# Side-chain swaps in a nanobody against HspQ

The target was the bacterial heat shock protein HspQ: MSTTKALFAVGQLVHHKMFDYRGVVIDVDSEFHGTEDWYSNMASSKPPKDNPWYHVLVDDSELRTYVAQRNLEPDDSGEPIRHPDVRMHFSGQTDDGYTIRRKDN

The starting nanobody, numbered sequentially rather than by an antibody scheme, was: EVQLVESGGGLVQPGRSLTLSCAASGSVTTNYIYGWYRQAPGKQRELVAAIFLNTAAYADSVKGRFTISRDNAKNSIYLQMNSLRPEDTALYYCARGSEAPNGKIYWGQGTQVTVSS

Predicted structure:
């Protein structure tokens, strides 16, 4: 089984290369988990389906996007992500990104 | 549900310009990705231009010649095509993408652009 390691972690700040927006990663799929119809039309660069894909909360919005690994790069600004769902996923922000909210048993 | 209707296609000479319009039956907002796609005979449909939030992206083959725009008040998406070439000949589609990876993509029926001397 060919595996490509995820370059970005949950809580990491990222920047979208094509659409020039910032966000924070809330989940990582090891491979594409969308429909073929969506891929054909929304993933215009045809990034590999067998590489990681990321669920991202978009800064200054209420949006979530689904983004292939090669379309993302690190965001080193350190600026907060303004999104109403940040509190649902994270407990706070450090210099390294957002700290995942830990669930207890 | 959204319906998209393209217009503005036609037969033009190389080097000329056309403006394509896409009228949407629903609200056009910054929260959706809107795009123009084209399909030439015998080829796969390809993205020409897309606009999401306030940023436009273009296929390399059209950069500097084509401009996508969005007019939220008129519920419309436009494609300004300048310096047209024979290889731009295609059926052009407007589309609205879903934010969800399993969501529905809405397509227009297309408008033909033919660039020929």
């Amino acid at each position: 089984m060919s595996t490509t390691k995820a370059l970005f972690a949950v809580g990491q700040l990222v920047h979208h290369k094509m659409f020039d927006y910032r966000g924070v990663v809330i989940d990582v799929d090891s491979e594409f988990h969308g429909t073929e119809d969506w891929y054909s039309n929304m993933a215009s660069s045809k990034p590999p389906k067998d590489n990681p894909w990321y669920h991202v909360l978009v800064d200054d919005s209420e949006l979530r996007t689904y983004v292939a690994q090669r379309n993302l790069e690190p965001d080193d600004s350190g600026e907060p992500i303004r999104h109403p769902d940040v509190r649902m996923h994270f407990s706070g922000q450090t210099d390294d990104g957002y700290t995942i909210r830990r669930k207890d048993n | 549900e959204v319906q998209l209707v393209e217009s503005g296609g036609g037969l033009v000479q190389p080097g000329r310009s056309l403006t394509l319009s896409c009228a949407a039956s629903g609200s056009v907002t910054t929260n959706y990705i809107y795009g123009w796609y084209r399909q030439a005979p015998g080829k796969q449909r390809e993205l020409v231009a897309a606009i999401f939030l306030n940023t436009a992206a273009y296929a390399d083959s059209v950069k500097g010649r084509f401009t996508i725009s969005r007019d939220n008040a008129k519920n419309s998406i436009y494609l300004q095509m300048n310096s047209l070439r024979p290889e731009d000949t295609a059926l052009y589609y407007c589309a609205r993408g879903s934010e969800a990876p399993n969501g529905k993509i809405y397509w227009g029926q297309g408008t033909q652009v033919t660039v020929s001397s």

Nothing here was measured; every structure and every effect on binding is a computed prediction.

## P101Y

The call for P101Y was that predicted binding stayed flat. In the nanobody's CDR3, Pro101 had rested against target Trp38 and Tyr66 and hydrogen-bonded through its backbone to Thr35. Tyrosine kept Tyr66, reached target His33, Gly34 and His55, and bonded to the His33 backbone, but gave up Thr35 and Trp38. Gains and losses apparently cancelled, and the starting sequence remained the working design.

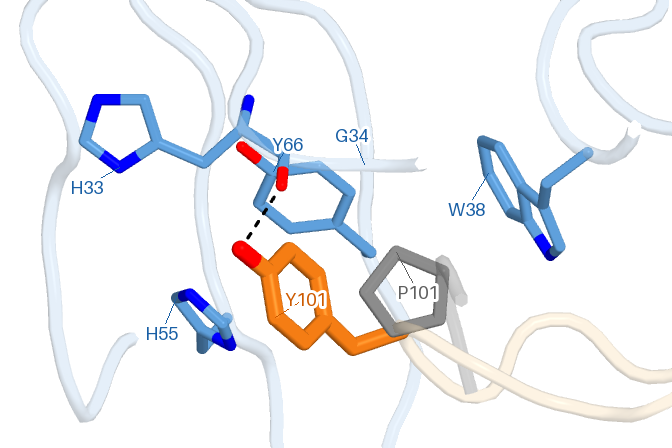
P101Y, with the old side chain gray, the new one orange, and target His33, Gly34, Trp38, His55 and Tyr66 blue. Only one of the repeated predictions is pictured each time, with dashes for its possible hydrogen bonds; the text goes by what most predictions agree on, which may be fewer bonds.

## N31D

With N31D, modelled binding stayed put. Asn31 in CDR1 lay against target Leu63, and aspartate, nearly identical in shape, did the same. The contact seemed indifferent to the added negative charge, and the swap was not kept.

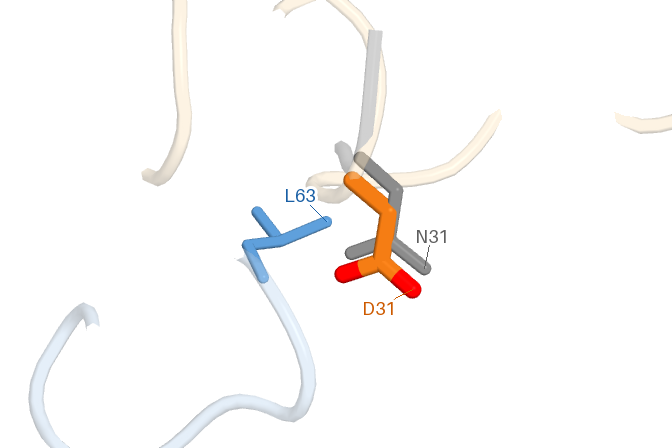
N31D beside target Leu63.

## I33V

The computed change in binding for I33V was negligible. Ile33 in CDR1 had touched both Phe19 and Met42 of the target, whereas valine, a carbon shorter, reached only Met42. That suggested the contact with Phe19 from this position was dispensable. Isoleucine stayed.

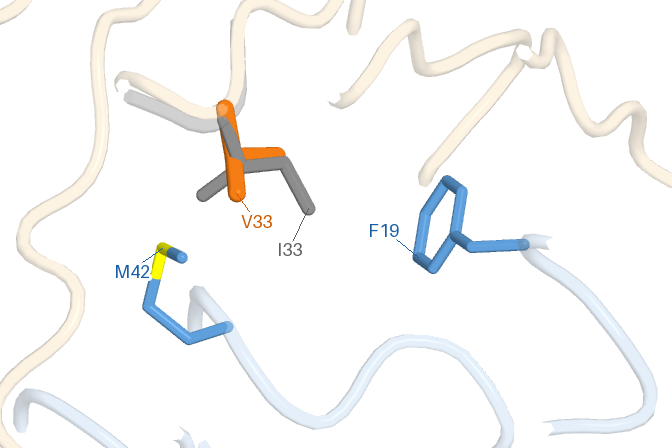
I33V with target Phe19 and Met42.

## L53Y

If L53Y were made, the prediction ran, binding would probably be compromised. Leu53 in CDR2 had leaned on target Tyr21. The mutant could not be placed reliably, so there were no new contacts to interpret, though a long, rigid ring may simply not have fitted where leucine did. Leucine was retained.

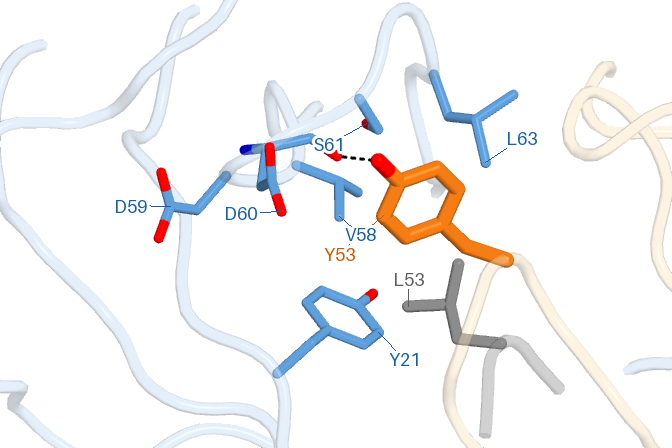
L53Y with target Tyr21, Leu63 and the stretch from Val58 to Ser61.

## F52L

For F52L, the predicted binding came out flat. Phe52 in CDR2 sat in a largely hydrophobic patch formed by target Phe19, Tyr21, Leu63 and Thr65. Leucine held all but Thr65, although nanobody Asn31 also slipped off Leu63. A branched aliphatic group seemed able to do most of the ring's job, but the working design kept phenylalanine.

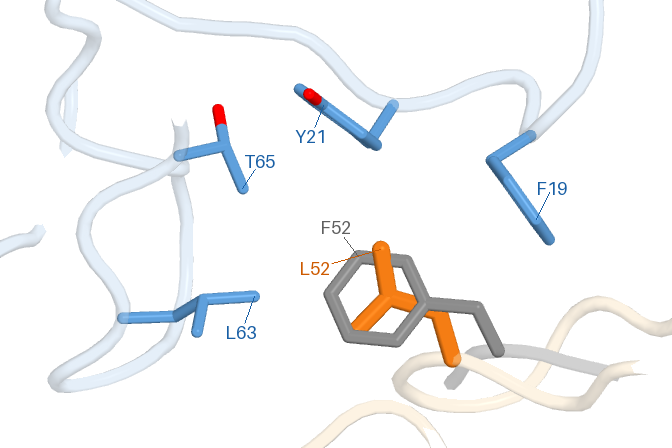
F52L among target Phe19, Tyr21, Leu63 and Thr65.

## F52G

With F52G, predicted binding went down sharply. Glycine left no side chain to cover target Phe19, Tyr21, Leu63 and Thr65, and no trustworthy model of the complex emerged. Set beside the leucine mutant, this implied that the patch needed nonpolar bulk, aromatic or not. The swap was dropped.

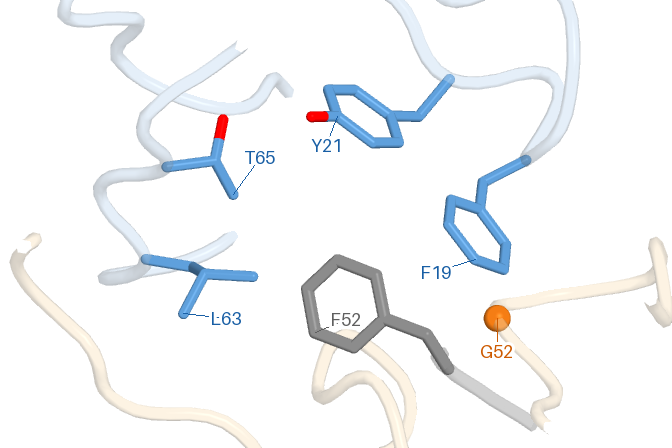
F52G with target Phe19, Tyr21, Leu63 and Thr65.

## P101W

The expected change in binding for P101W was essentially nil. The indole lay against target Gly34, His55 and Tyr66, at the cost of proline's contacts with Thr35 and Trp38. Elsewhere, nanobody Glu99 gained a main-chain hydrogen bond with target Tyr66, and nanobody Ile105 met target Asp37. This looked like another even trade, and proline stayed.

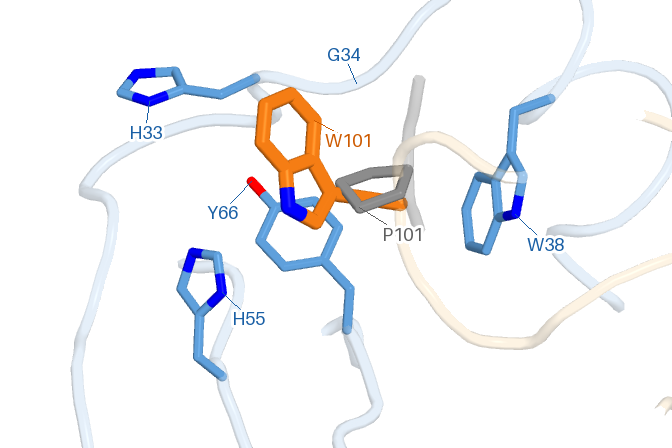
P101W with target His33, Gly34, Trp38, His55 and Tyr66.

## G97V

Were G97V made, binding would be expected to remain untouched. Gly97 in CDR3 had only grazed target Met42, and valine made proper contact with it. However, nanobody Ile105 left Met42 for target Asp37, so one hydrophobic group may merely have replaced another on the methionine. The swap was not carried forward.

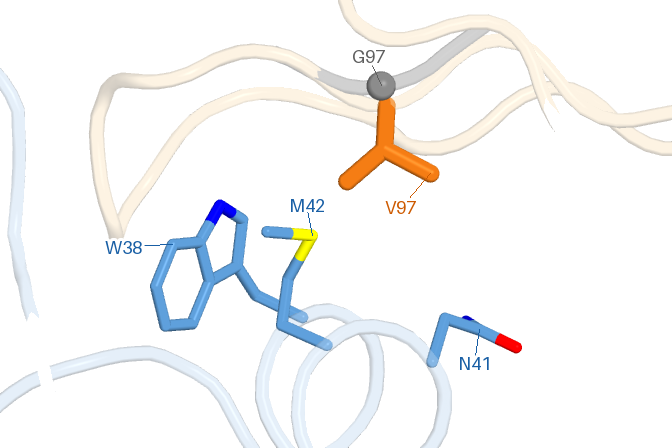
G97V near target Trp38, Asn41 and Met42.

## E99M

The call for E99M was that predicted binding rose. Glu99 in CDR3 had only brushed target Leu63 and Arg64. Methionine settled against target Phe19 and Thr65, and its backbone hydrogen-bonded to that of Tyr66. Along the nanobody loop, Asn102 gained packing and a hydrogen bond with target Thr35, while Pro101 came off target Trp38.

The Tyr66 bond had also appeared with P101W, to no net benefit, so the likelier cause was a flexible nonpolar chain taking the place of a charge beside a hydrophobic surface. This mutant became the working design.

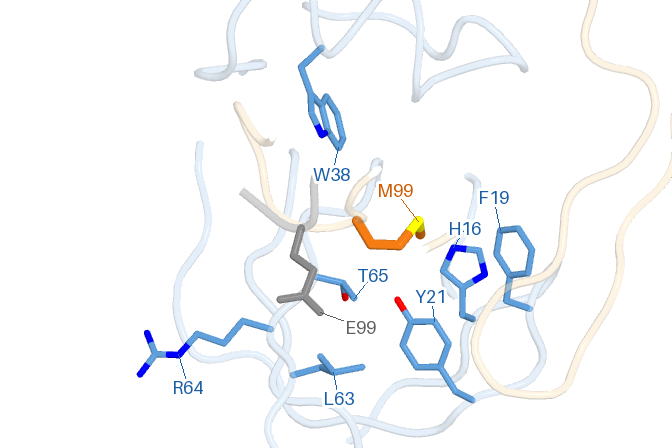
E99M with target residues including Phe19, Leu63, Arg64 and Thr65.

## G103L

With G103L, computed binding held steady. Gly103 in CDR3 made only glancing contact with target Trp38, and leucine did no more. The extra hydrophobic bulk apparently found nothing to bury itself against, and glycine was kept.

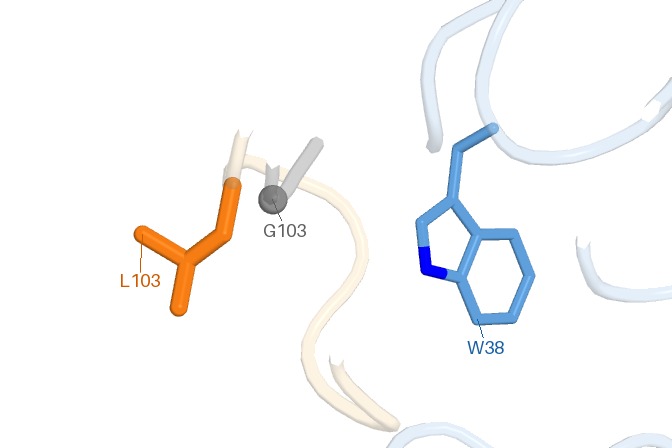
G103L near target Trp38.

## F52W

The predicted change in binding for F52W was a large decrease. Tryptophan still touched target Phe19, Tyr21 and Thr65 but lost Leu63. That loss alone hardly explained so steep a fall; perhaps the larger indole could not seat properly in a space that suited phenylalanine and leucine. Phe52 remained.

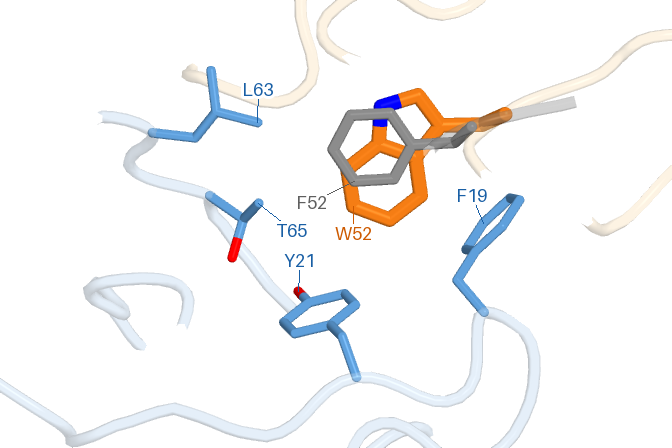
F52W among target Phe19, Tyr21, Leu63 and Thr65.

## P101Y on the E99M background

If P101Y were made with Met99 in place, the prediction said, binding would probably improve. By now Pro101 touched only target Tyr66. Tyrosine kept that contact, added packing against target His33 and His55, and hydrogen-bonded to the His33 backbone, while nanobody Asn102 lost its packing against target Thr35.

The same swap had been neutral in the starting design, where it cost proline's contacts with Thr35 and Trp38. With those already gone, the ring presumably brought a net gain. The working design became E99M+P101Y.

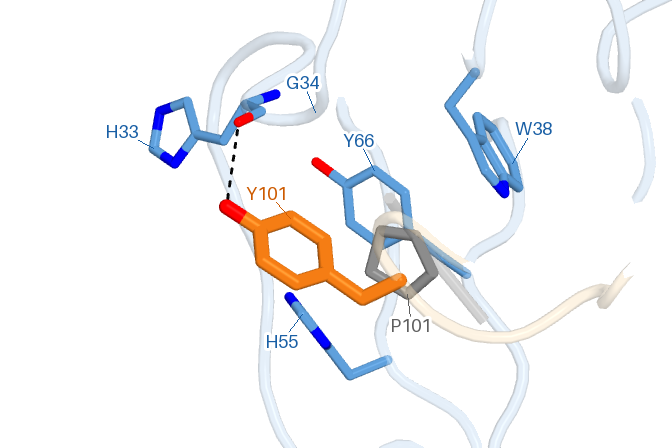
P101Y on the E99M background, with target His33, Gly34, Trp38, His55 and Tyr66.

## M99G

For M99G, the call was that modelled binding fell. Glycine preserved the main-chain bond with target Tyr66 but lost the packing against Phe19 and Thr65. Nanobody Ile33 also left Phe19, and Ser98 lost its hydrogen bond to target Trp38, while a new contact between nanobody Thr55 and target Asp20 did not compensate. This supported the idea that the methionine side chain itself mattered, and Met99 stayed.

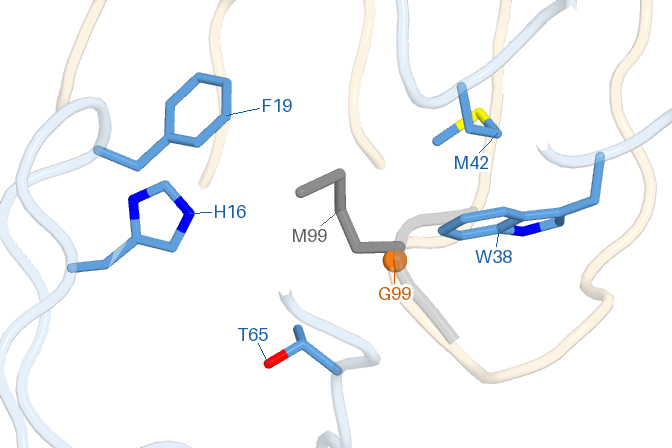
M99G with target His16, Phe19, Trp38, Met42 and Thr65.

## I33M

With I33M, predicted binding went up. Like valine earlier, methionine touched target Met42 and not Phe19, so its own contacts did not explain the gain. Around it, nanobody Tyr37 now packed against target Asn41 and nanobody Met99 reached Met42, although Ala57 in CDR2 lost Phe19. The unbranched chain may have let its neighbours close more snugly on the target helix. The working design became I33M+E99M+P101Y.

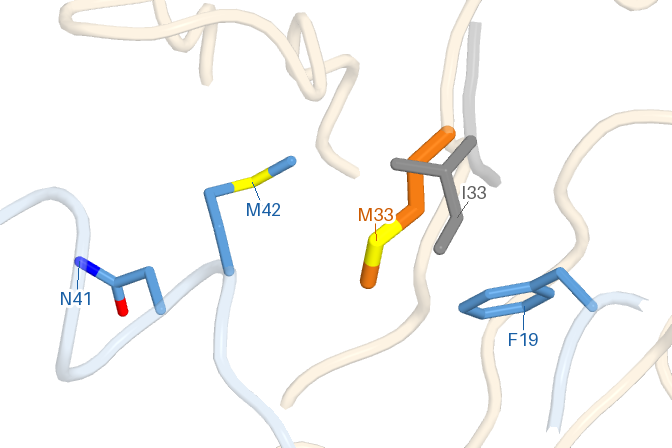
I33M with target Phe19, Asn41 and Met42.

## Y101N

The computed change in binding for Y101N was a decrease. Asparagine still bonded to the backbone of target His33 and touched Tyr66, but the ring's packing against His33 and His55 was gone. Nanobody Met99 also lost target Met42, while nanobody Ala57 and Ile105 picked up target Phe19 and Asp37, respectively. The hydrogen bond seemed insufficient without the broad aromatic surface, and tyrosine was retained.

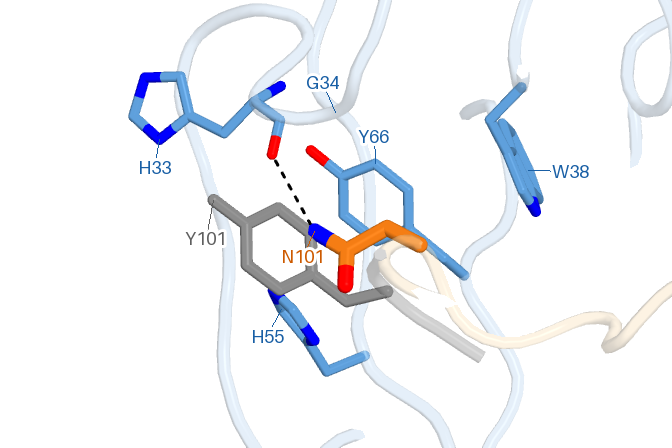
Y101N with target His33, Gly34, Trp38, His55 and Tyr66.

## N31Q

Had N31Q been made, binding would probably have been unaffected, according to the prediction. Glutamine, a methylene longer, rested on target Leu63 just as asparagine had. Together with N31D, this suggested a position tolerant of modest changes in length or charge. Asn31 stayed.

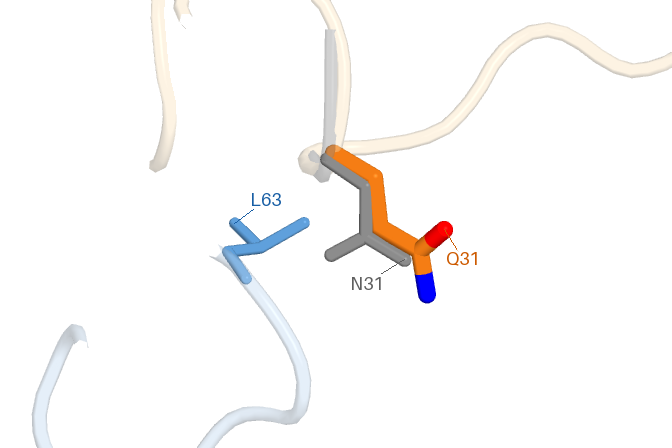
N31Q beside target Leu63.

## Y101F

The call for Y101F was no real shift in predicted binding. Removing the hydroxyl removed the bond to the target's His33 backbone, but the ring still lay against His33, His55 and Tyr66 and now touched Gly34. This complemented the asparagine mutant: the ring without the bond sufficed, whereas the bond without the ring had not. Packing therefore seemed the main contribution. The working design kept tyrosine.

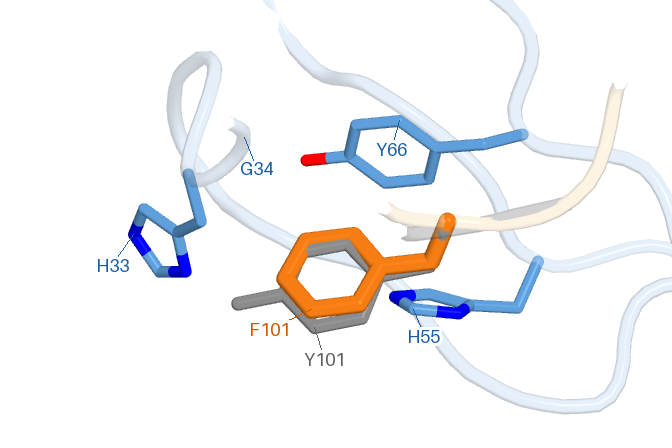
Y101F with target His33, Gly34, His55 and Tyr66.

## F52M

With F52M, expected binding went down. Methionine held target Phe19 and Tyr21 but not Leu63 or Thr65, and nanobody Asn31 also lost Leu63. Nanobody Ala57 regained Phe19 and Ala100 formed a main-chain bond with target Arg64, without making up the difference. Leucine, tolerated in the starting design, had kept its own contact with Leu63, so the slimmer methionine probably covered too little of the patch. The swap was set aside.

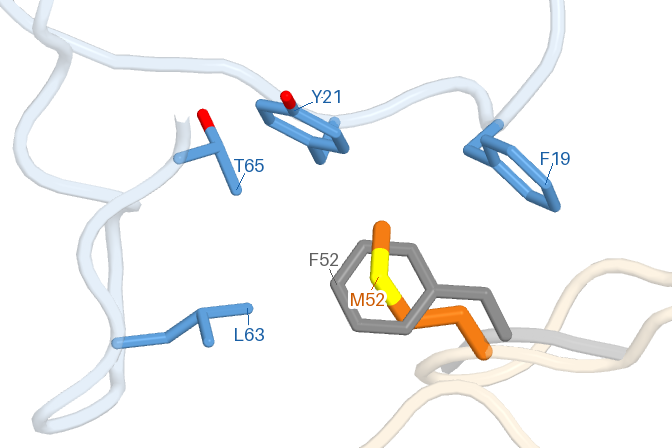
F52M among target Phe19, Tyr21, Leu63 and Thr65.

## F52R

The modelled change in binding for F52R was a steep decrease. Like methionine, arginine touched only target Phe19 and Tyr21, and nanobody Thr55 also lost its hydrogen bond to the Phe19 backbone. The heavier penalty plausibly reflected that lost bond and the cost of bringing a charge into a nonpolar patch. Phenylalanine stayed.

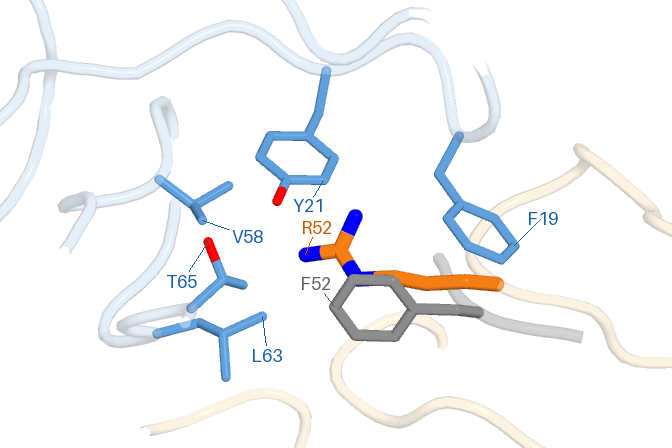
F52R with target Phe19, Tyr21, Val58, Leu63 and Thr65.

## I33M+E99M+P101Y and what HspQ asked of a binder

The best design overall was I33M+E99M+P101Y, which had a confidently modelled interface and was predicted to bind far better than the start. Its sequence was: EVQLVESGGGLVQPGRSLTLSCAASGSVTTNYMYGWYRQAPGKQRELVAAIFLNTAAYADSVKGRFTISRDNAKNSIYLQMNSLRPEDTALYYCARGSMAYNGKIYWGQGTQVTVSS

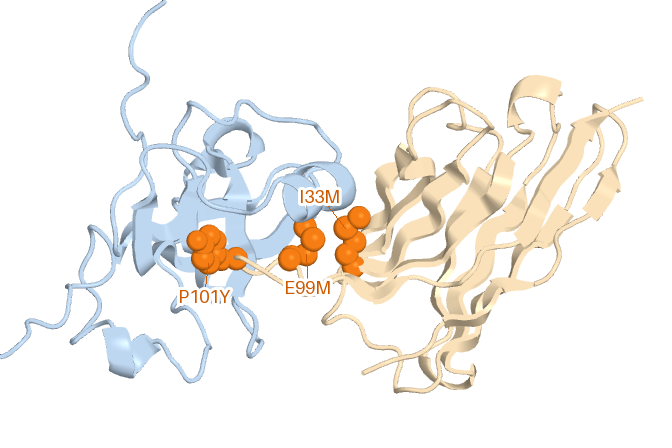
The whole final complex, with HspQ pale blue, the nanobody pale orange, and the side chains of I33M+E99M+P101Y as orange spheres.

The predictions favored a mainly hydrophobic interface carried by nanobody positions 52, 99 and 101, with support from 33. Position 52 needed phenylalanine or leucine, spanning target Phe19, Tyr21 and Leu63. Methionine did best at 99, against target Phe19, Met42 and Thr65, and at 33, against Met42. With Met99 present, position 101 favored an aromatic ring, tyrosine or phenylalanine, against target His33, His55 and Tyr66.

They argued against glycine, tryptophan or arginine at 52 and, less strongly, against methionine there, tyrosine at 53, glycine at 99 and asparagine at 101. The swaps tried at 31, 97 and 103 made little difference. Overall, well-fitted side-chain packing appeared to count for more in predicted binding than an added hydrogen bond, and a neutral swap was worth revisiting once a neighbour had changed.